User: The target is an NlpC/P60 domain-containing protein, with this sequence: MSWNKQVAISYLRTHALGRSHSECARFTRLAILAGGVDIGSPNSHYAKDYGANLIRAGFSEVPPGSMLLPGDVAVIQPYPGGNGIGHMTMYDGMTWISDFVQSGMYPGPGYRRLHPSFKIYRMN

The starting nanobody, numbered sequentially rather than by an antibody scheme, is: QVQLVESGGGLVQPGGSLRLSCAASGFTFSDYSMNWYRQVPGQGLEWVTSIKPDGSTKYADSVKGRFTVSRDNPKSTVSLQMNSLKPEDTGVYYCMAANLNNYEDDHWGQGTQVTVSS

A model of the two together, with the target as the first chain:
Amino acid sequence: MSWNKQVAISYLRTHALGRSHSECARFTRLAILAGGVDIGSPNSHYAKDYGANLIRAGFSEVPPGSMLLPGDVAVIQPYPGGNGIGHMTMYDGMTWISDFVQSGMYPGPGYRRLHPSFKIYRMN
Amino acid sequence: QVQLVESGGGLVQPGGSLRLSCAASGFTFSDYSMNWYRQVPGQGLEWVTSIKPDGSTKYADSVKGRFTVSRDNPKSTVSLQMNSLKPEDTGVYYCMAANLNNYEDDHWGQGTQVTVSS
Repeated sequence: MSWNKQVAISYLRTHALGRSHSECARFTRLAILAGGVDIGSPNSHYAKDYGANLIRAGFSEVPPGSMLLPGDVAVIQPYPGGNGIGHMTMYDGMTWISDFVQSGMYPGPGYRRLHPSFKIYRMN
Repeated sequence: QVQLVESGGGLVQPGGSLRLSCAASGFTFSDYSMNWYRQVPGQGLEWVTSIKPDGSTKYADSVKGRFTVSRDNPKSTVSLQMNSLKPEDTGVYYCMAANLNNYEDDHWGQGTQVTVSS
């Protein structure tokens, strides 16, 4: 009832930076909080670990291959040799936004080349 | 312009050694974690090893004890000493520079072929 994905998306659109600053999890969490849901953070504070927080807060995993909807959240696993954090980002209906406006779901060249596993989460 | 240029690949018999080198330019080398990845025939890219700016290293289990990664920050180079080579080490080896604070600054080299065969 209290979830407002349009407010969450607006938060990201107005706060996104000009480029990545490795704050994707914080920005996405704060956007979800602006939308009325407190997902908290995992002990690690790493984006890769946020799936459980999203589930506990009432998000559900979206089956692979499903059509994306505004407000969908991706949690992407890291690749070896990167920063080990993974990535978290929200779909706004046209693109993906985290701490910056992304050209696609994968936030950078390493992710686009290696295609680490990911899950999509949604709250209706 | 960013460049990563690998060299030192070639044909070697099982049990032999090779030393790969990667010369970097166009970025502040000391800000990046340096990596070796390999593309093994019939498989995707496989991570081999990493070395952070402070010199700390990690290795894939399949190469531990046989491969040694090192970096020379003043010369902007990273090297991979490969000993006790096996046929399963055959592949294209890529140097990759990862900015730990900005995903958009990950860079990949063109690769160098390593072939381990009798």

Expert: All structures and binding outcomes here are computed, not measured.

User: Would N102D be a step backward for this binder?

Expert: No, a predicted step forward, so it becomes the working design. In the binder's CDR3, Asn102 only grazes target Arg19, Ser20 and Ser22, whereas Asp102 forms a salt bridge with Arg19. Binder Glu104 also gains one with target Arg112. Pairing acidic side chains with these arginines probably explains the improvement.

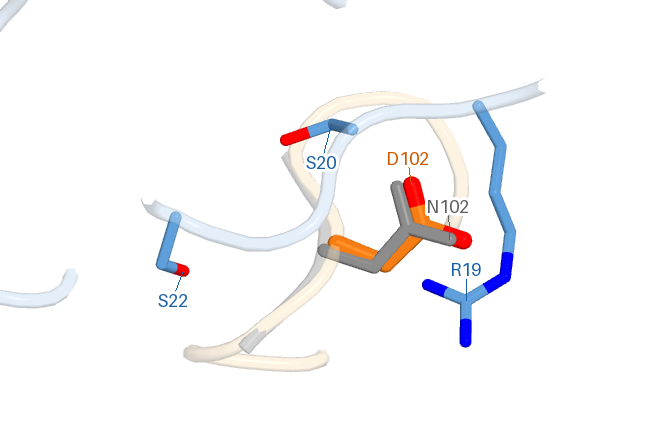
N102D beside target Arg19, Ser20 and Ser22, with the old side chain gray, the new one orange and target residues blue. In every panel, a dashed line is a polar contact in that particular model; the discussion ignores those that don't recur across predictions.

User: Say whether A98R raises binding.

Expert: It doesn't; it lowers predicted binding sharply. Ala98 in CDR3 sits at the edge of target Gly81, and with arginine there, no reliable complex emerges. The long side chain may be hard to accommodate in the loop as it stands.

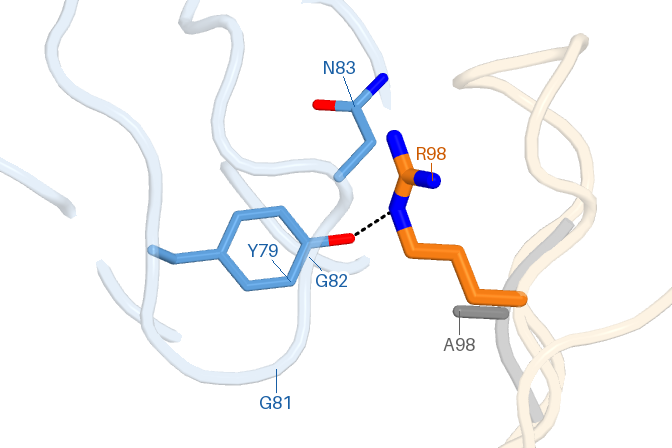
A98R near target Tyr79, Gly81, Gly82 and Asn83.

User: How would N35R+L100I+Y103F change the binder's engagement with the target?

Expert: It greatly weakens modelled engagement, leaving the binder's placement uncertain. In the working design, CDR1's Asn35 hydrogen-bonds to the target's Gly81 backbone, Leu100 rests on target Gly82 and Asn83, and Tyr103 hydrogen-bonds to the target's Gly86 backbone. Phenylalanine lacks tyrosine's hydroxyl, but any of the three mutations could be responsible.

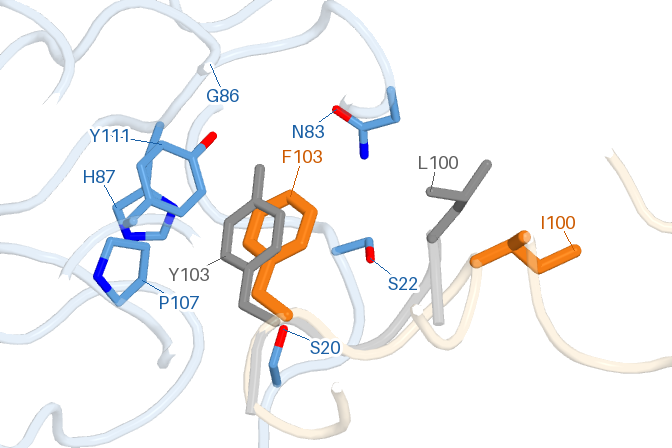
Y103F and L100I with target Asn83, Gly86, His87 and Tyr111.

User: Should the E104Y variant bind worse than the working design?

Expert: Yes, it is predicted to bind worse. Tyr104 lies against target Ser20, His87, Phe100, Pro107 and Tyr111 and hydrogen-bonds to His87, but gives up glutamate's salt bridge with target Arg112. Binder Leu100 also loses its backbone hydrogen bond to target Asn83. The ring's extra packing apparently cannot repay these losses.

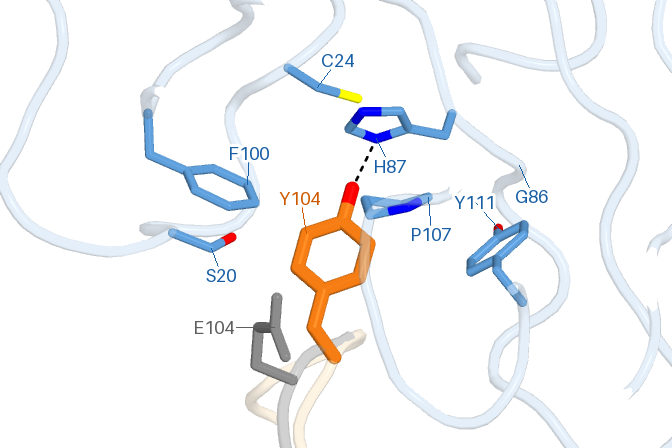
E104Y near target His87, Phe100 and Tyr111, with the old binder overlaid on the new pose.

User: Does S33H+Y103P give better affinity than the working design has?

Expert: Yes, better predicted affinity, and both mutations carry forward. Position 33 in CDR1 makes no lasting contact as either residue. Pro103 gives up tyrosine's contacts with target Gly86 and His87, keeps Pro107 and Tyr111, and adds Ser20 and Phe100. Binder Asn101 gains a backbone hydrogen bond with target Ser22, and framework Tyr94 bonds to target Arg113. Proline may stiffen CDR3 in a useful shape, though its effect cannot be separated from His33's.

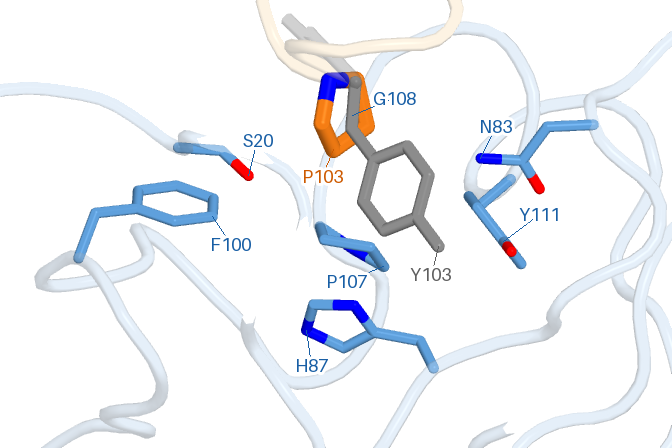
Y103P among target Ser20, Phe100, Pro107 and Tyr111.

User: True or false: L100I+D102E+P103V binds less tightly than the working design.

Expert: True, it is expected to bind less tightly. Glu102 bridges to target Arg19, which Asp102 by now only brushes. However, Ile100 loses leucine's hold on target Gly82 and Asn83, Val103 lacks proline's contact with target Ser20, and the new hydrogen bonds from binder Tyr94 and Asn101 disappear. A salt bridge at 102 does not seem enough to offset that.

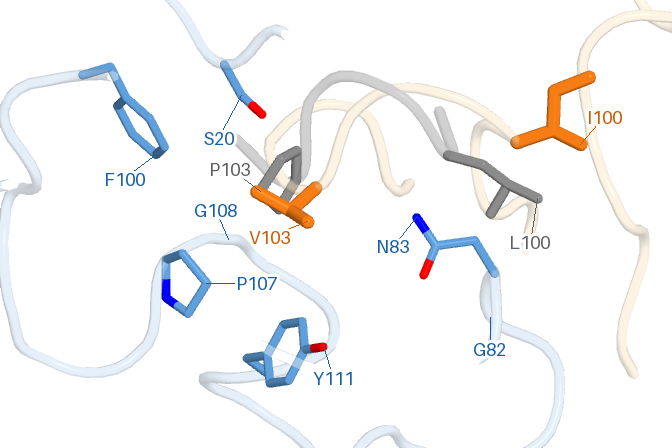
P103V and L100I near target Ser20, Gly82, Asn83 and Phe100.

User: Would N35Y+L100F be a step backward?

Expert: Yes, predicted binding worsens greatly. Tyr35 loses asparagine's hydrogen bond to target Gly81, and Phe100 finds no stable contact where leucine met target Gly82 and Asn83. This glycine-rich target loop offers mostly backbone, which may be a poor match for the two added rings.

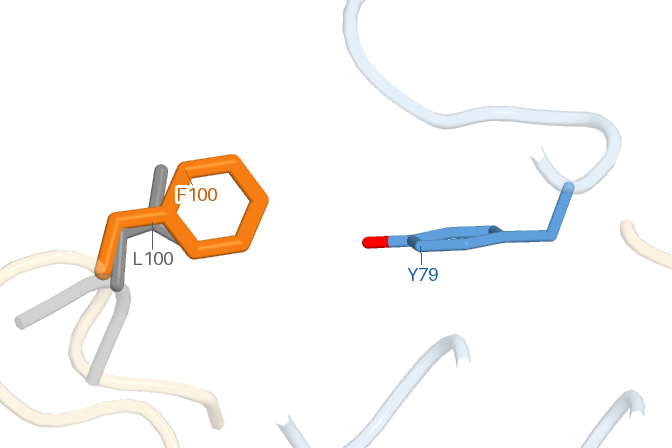
L100F and target Tyr79, with the old binder overlaid on the new pose.

User: Say whether L100I+N101K+D102V raises binding.

Expert: It doesn't; computed binding falls steeply. Ile100 keeps the backbone bond to target Asn83 but loses leucine's packing. Lys101 bonds through its backbone to target Ser22 and Asn83, while Val102 only skims the surface. Binder Glu104 loses its salt bridge with target Arg112. Removing an acid and adding a base probably suits this arginine-flanked site badly.

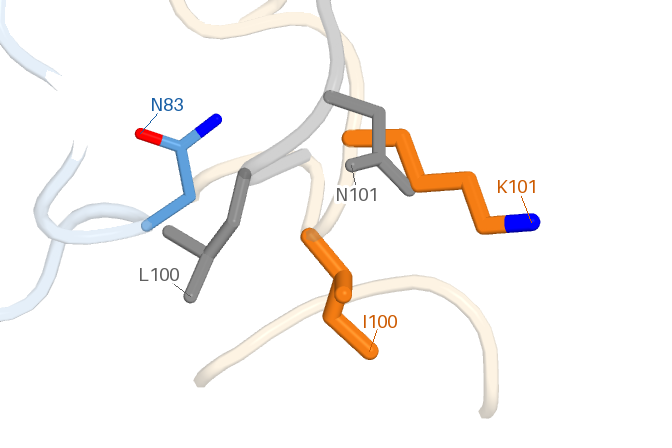
L100I and N101K near target Asn83, with the old binder overlaid on the new pose.

User: How would N35L+P103V+D106N change engagement?

Expert: It weakens predicted engagement. Leu35 still touches target Gly81, but its side chain cannot hydrogen-bond. Asn106 in CDR3 swaps aspartate's bond to target Tyr79 for one to the Gly110 backbone. Val103 keeps most of proline's packing, while binder Leu100 lets go of target Gly82 and the Asn83 backbone. The loosened grip on that target loop may be the cost.

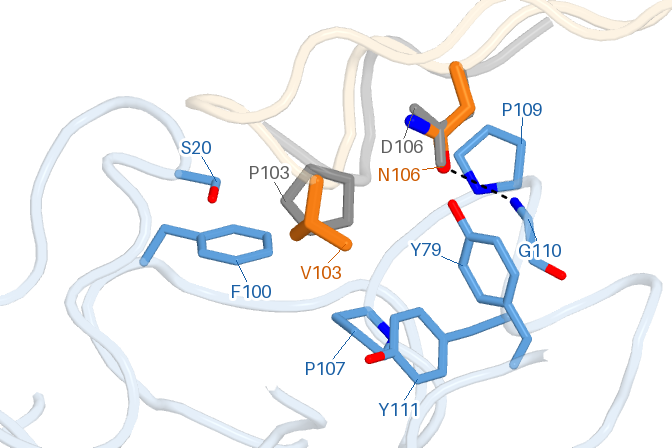
P103V and D106N with target Tyr79, Phe100, Pro107 and Gly110.

User: Should A98R+N99G+N101L bind worse than the working design?

Expert: No, it is predicted to bind better, and it becomes the working design. Arg98 reaches further than alanine, hydrogen-bonding to the target's Gly81 backbone and lying along Gly82 and Asn83, while binder Leu100 withdraws. Leu101 trades a backbone bond with target Ser22 for packing against His21 and Ser22. Position 99 has no persistent contact either way. Since A98R alone fared so poorly earlier, its surroundings seem to matter: flexible Gly99, Leu101 or the previously adopted Pro103 may let it fit.

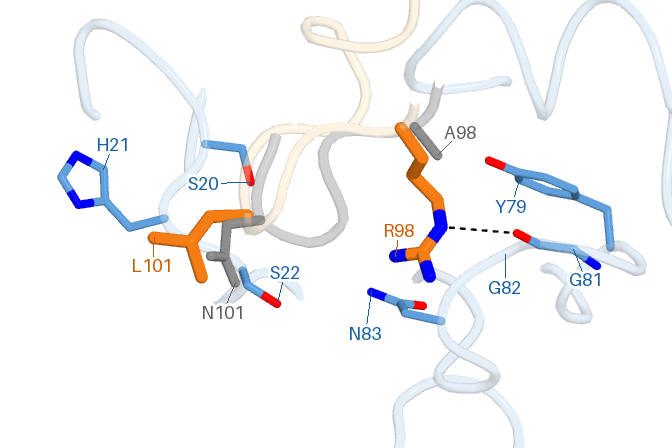
N101L and A98R with target His21, Ser22, Gly81, Gly82 and Asn83.

User: Does M96I+L101I+D106S give better affinity?

Expert: No, far poorer predicted affinity, with no dependable binding arrangement. Binder Met96 and Asp106 both contact target Tyr79 in the working design, one by packing and one by a hydrogen bond. Shortening both may leave that ring unsupported, and isoleucine's earlier branch could disturb the fit at 101.

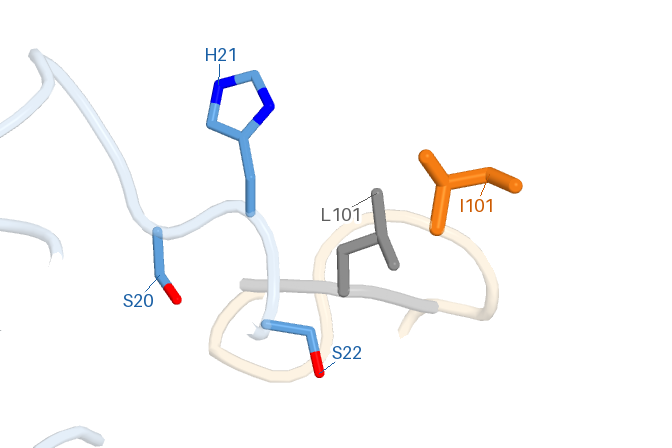
L101I by target Ser20, His21 and Ser22, with the variant overlaid on the earlier design's pose.

User: True or false: P103V+D106S binds less tightly than the working design.

Expert: True, by prediction. Val103 touches the same target residues as proline, but Ser106 leaves target Tyr79 and Pro109 for the Gly110 backbone. Between them, binder Glu104 loses its salt bridge with target Arg112. Similar packing at 103 apparently does not ensure that the rest of the loop stays put.

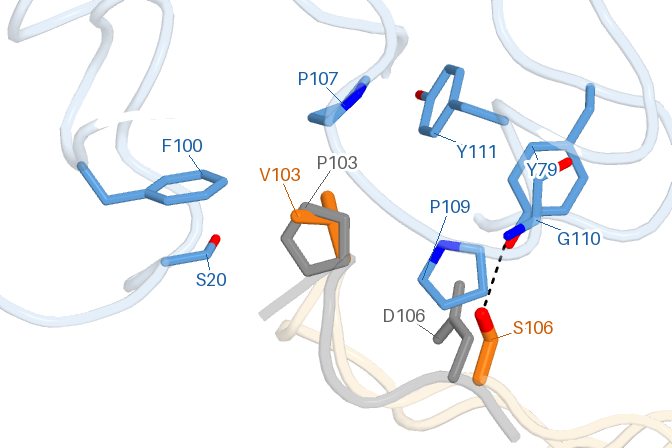
P103V and D106S near target Ser20, Tyr79, Pro109 and Gly110.

User: Would M96N+P103S be a step backward?

Expert: Yes, a large one in the predictions. Asn96 loses methionine's packing on target Tyr79, and Ser103 keeps target Phe100 but loses Ser20 and Pro107. Both mutations put small polar groups where nonpolar ones met target rings, which likely costs hydrophobic contact.

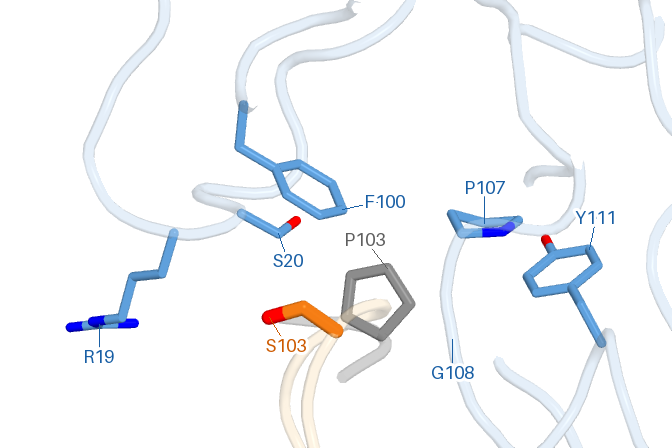
P103S beside target Ser20, Phe100 and Pro107.

User: Say whether R98Y+L101D+P103D raises binding.

Expert: It doesn't; expected binding drops a long way. Tyr98 covers target Gly82 and Asn83 much as arginine does, with its hydrogen bond shifted from Gly81 to Gly82. The two aspartates, though, hardly reach the target, losing the packing of Leu101 and Pro103. Binder Glu104's salt bridge goes too. Acids seem useful only at particular positions in this loop.

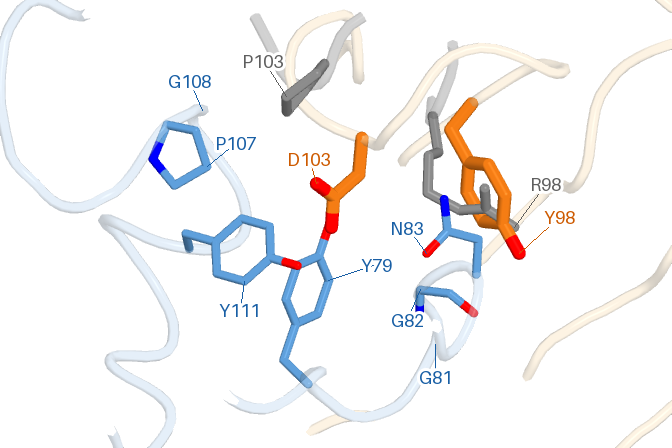
P103D and R98Y with target Gly81, Gly82, Asn83 and Pro107.

User: How would L101S+D102S+D106T change engagement?

Expert: It severely weakens computed engagement, and no convincing complex forms. The mutations remove the leucine that lies on target His21 and Ser22, the aspartate beside target Ser20 and the aspartate bonded to target Tyr79. Small hydroxyl side chains probably cannot replace that much bulk and charge.

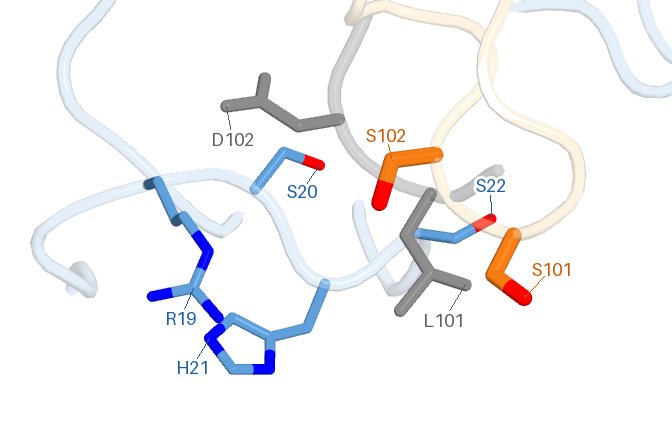
L101S and D102S near target Arg19, Ser20, His21 and Ser22, with the variant overlaid on the earlier design's pose.

User: Should N35Y+L101M+P103I bind worse than the working design?

Expert: Yes, far worse by prediction, with its position on the target unresolved. Met101 and Ile103 stay nonpolar, but lose leucine's shape and proline's backbone constraint. Tyr35 again replaces the asparagine bonded to target Gly81, making it a suspect, though it never appears alone.

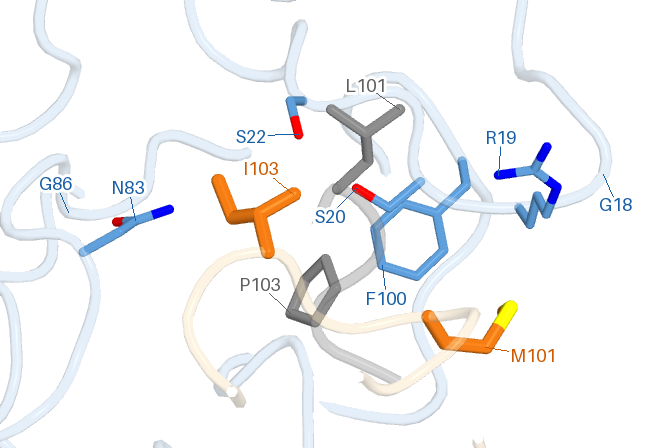
P103I and L101M near target Ser20, Ser22 and Phe100.

User: Does L101N+E104L+D106N give better affinity?

Expert: No, much poorer modelled affinity, and no trustworthy bound structure. Leu104 cannot form a salt bridge with target Arg112, Asn106 removes the charge beside target Tyr79, and Asn101 gives up leucine's nonpolar surface. These losses may well add up.

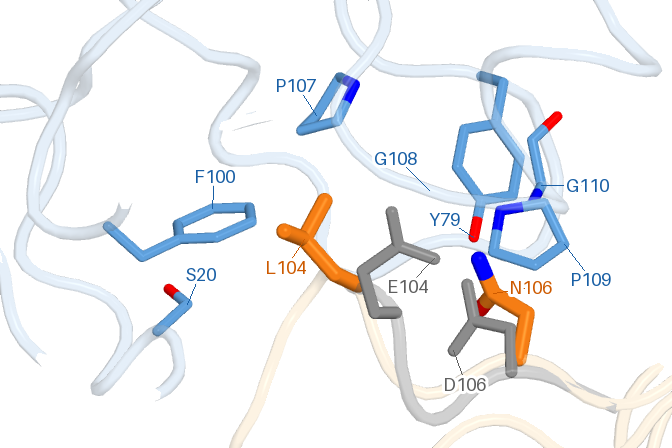
E104L and D106N near target Tyr79, Phe100 and Pro109, with the variant overlaid on the earlier design's pose.

User: True or false: P103R binds less tightly than the working design.

Expert: True, it is predicted to bind far less tightly, with no clear placement on the target. Pro103 nestles against target Ser20, Phe100 and Pro107. A flexible, positively charged side chain probably suits neither that largely nonpolar patch nor the shape of the loop.

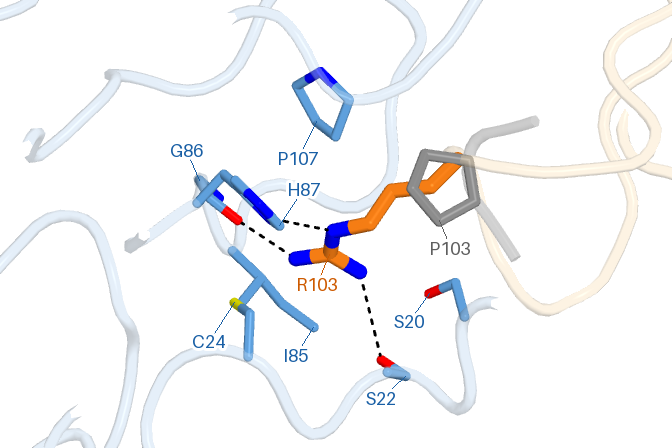
P103R near target Ser20, Ser22, His87 and Pro107.

User: Which design is best overall?

Expert: The one carrying S33H+A98R+N99G+N101L+N102D+Y103P. It has a confidently modelled interface and is predicted to bind far better than the starting nanobody. Its sequence is: QVQLVESGGGLVQPGGSLRLSCAASGFTFSDYHMNWYRQVPGQGLEWVTSIKPDGSTKYADSVKGRFTVSRDNPKSTVSLQMNSLKPEDTGVYYCMARGLLDPEDDHWGQGTQVTVSS

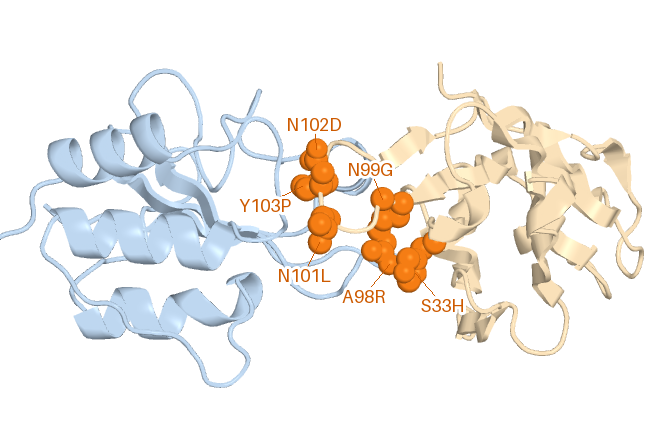
The whole final complex, with the target pale blue, the binder pale orange and side chains that differ from the start as orange spheres.

User: What does this target want from a binder?

Expert: The predictions favor hydrogen-bond donors facing the target's backbone at Gly81: binder Asn35 and, in the remodelled loop containing Gly99, Arg98. They favor nonpolar packing from binder Met96 on target Tyr79, Leu101 on target His21 and Ser22, and Pro103 on target Phe100 and Pro107.

They also favor three binder acids: Glu104 paired with target Arg112, Asp106 bonded to target Tyr79, and Asp102, which helps on its own although its salt bridge does not persist. The binder's unmutated framework residues Tyr37, Leu45, Trp47 and Trp108 supply further packing around target Pro80, Arg113 and Leu114.

The predictions argue against arginine at binder position 103, tyrosine at 104, and Arg98 without the accompanying changes. Replacing Asn35 or Asp106, or putting small polar residues at 96, 101 or 103, also looks unfavorable, though that evidence comes only from combined mutations.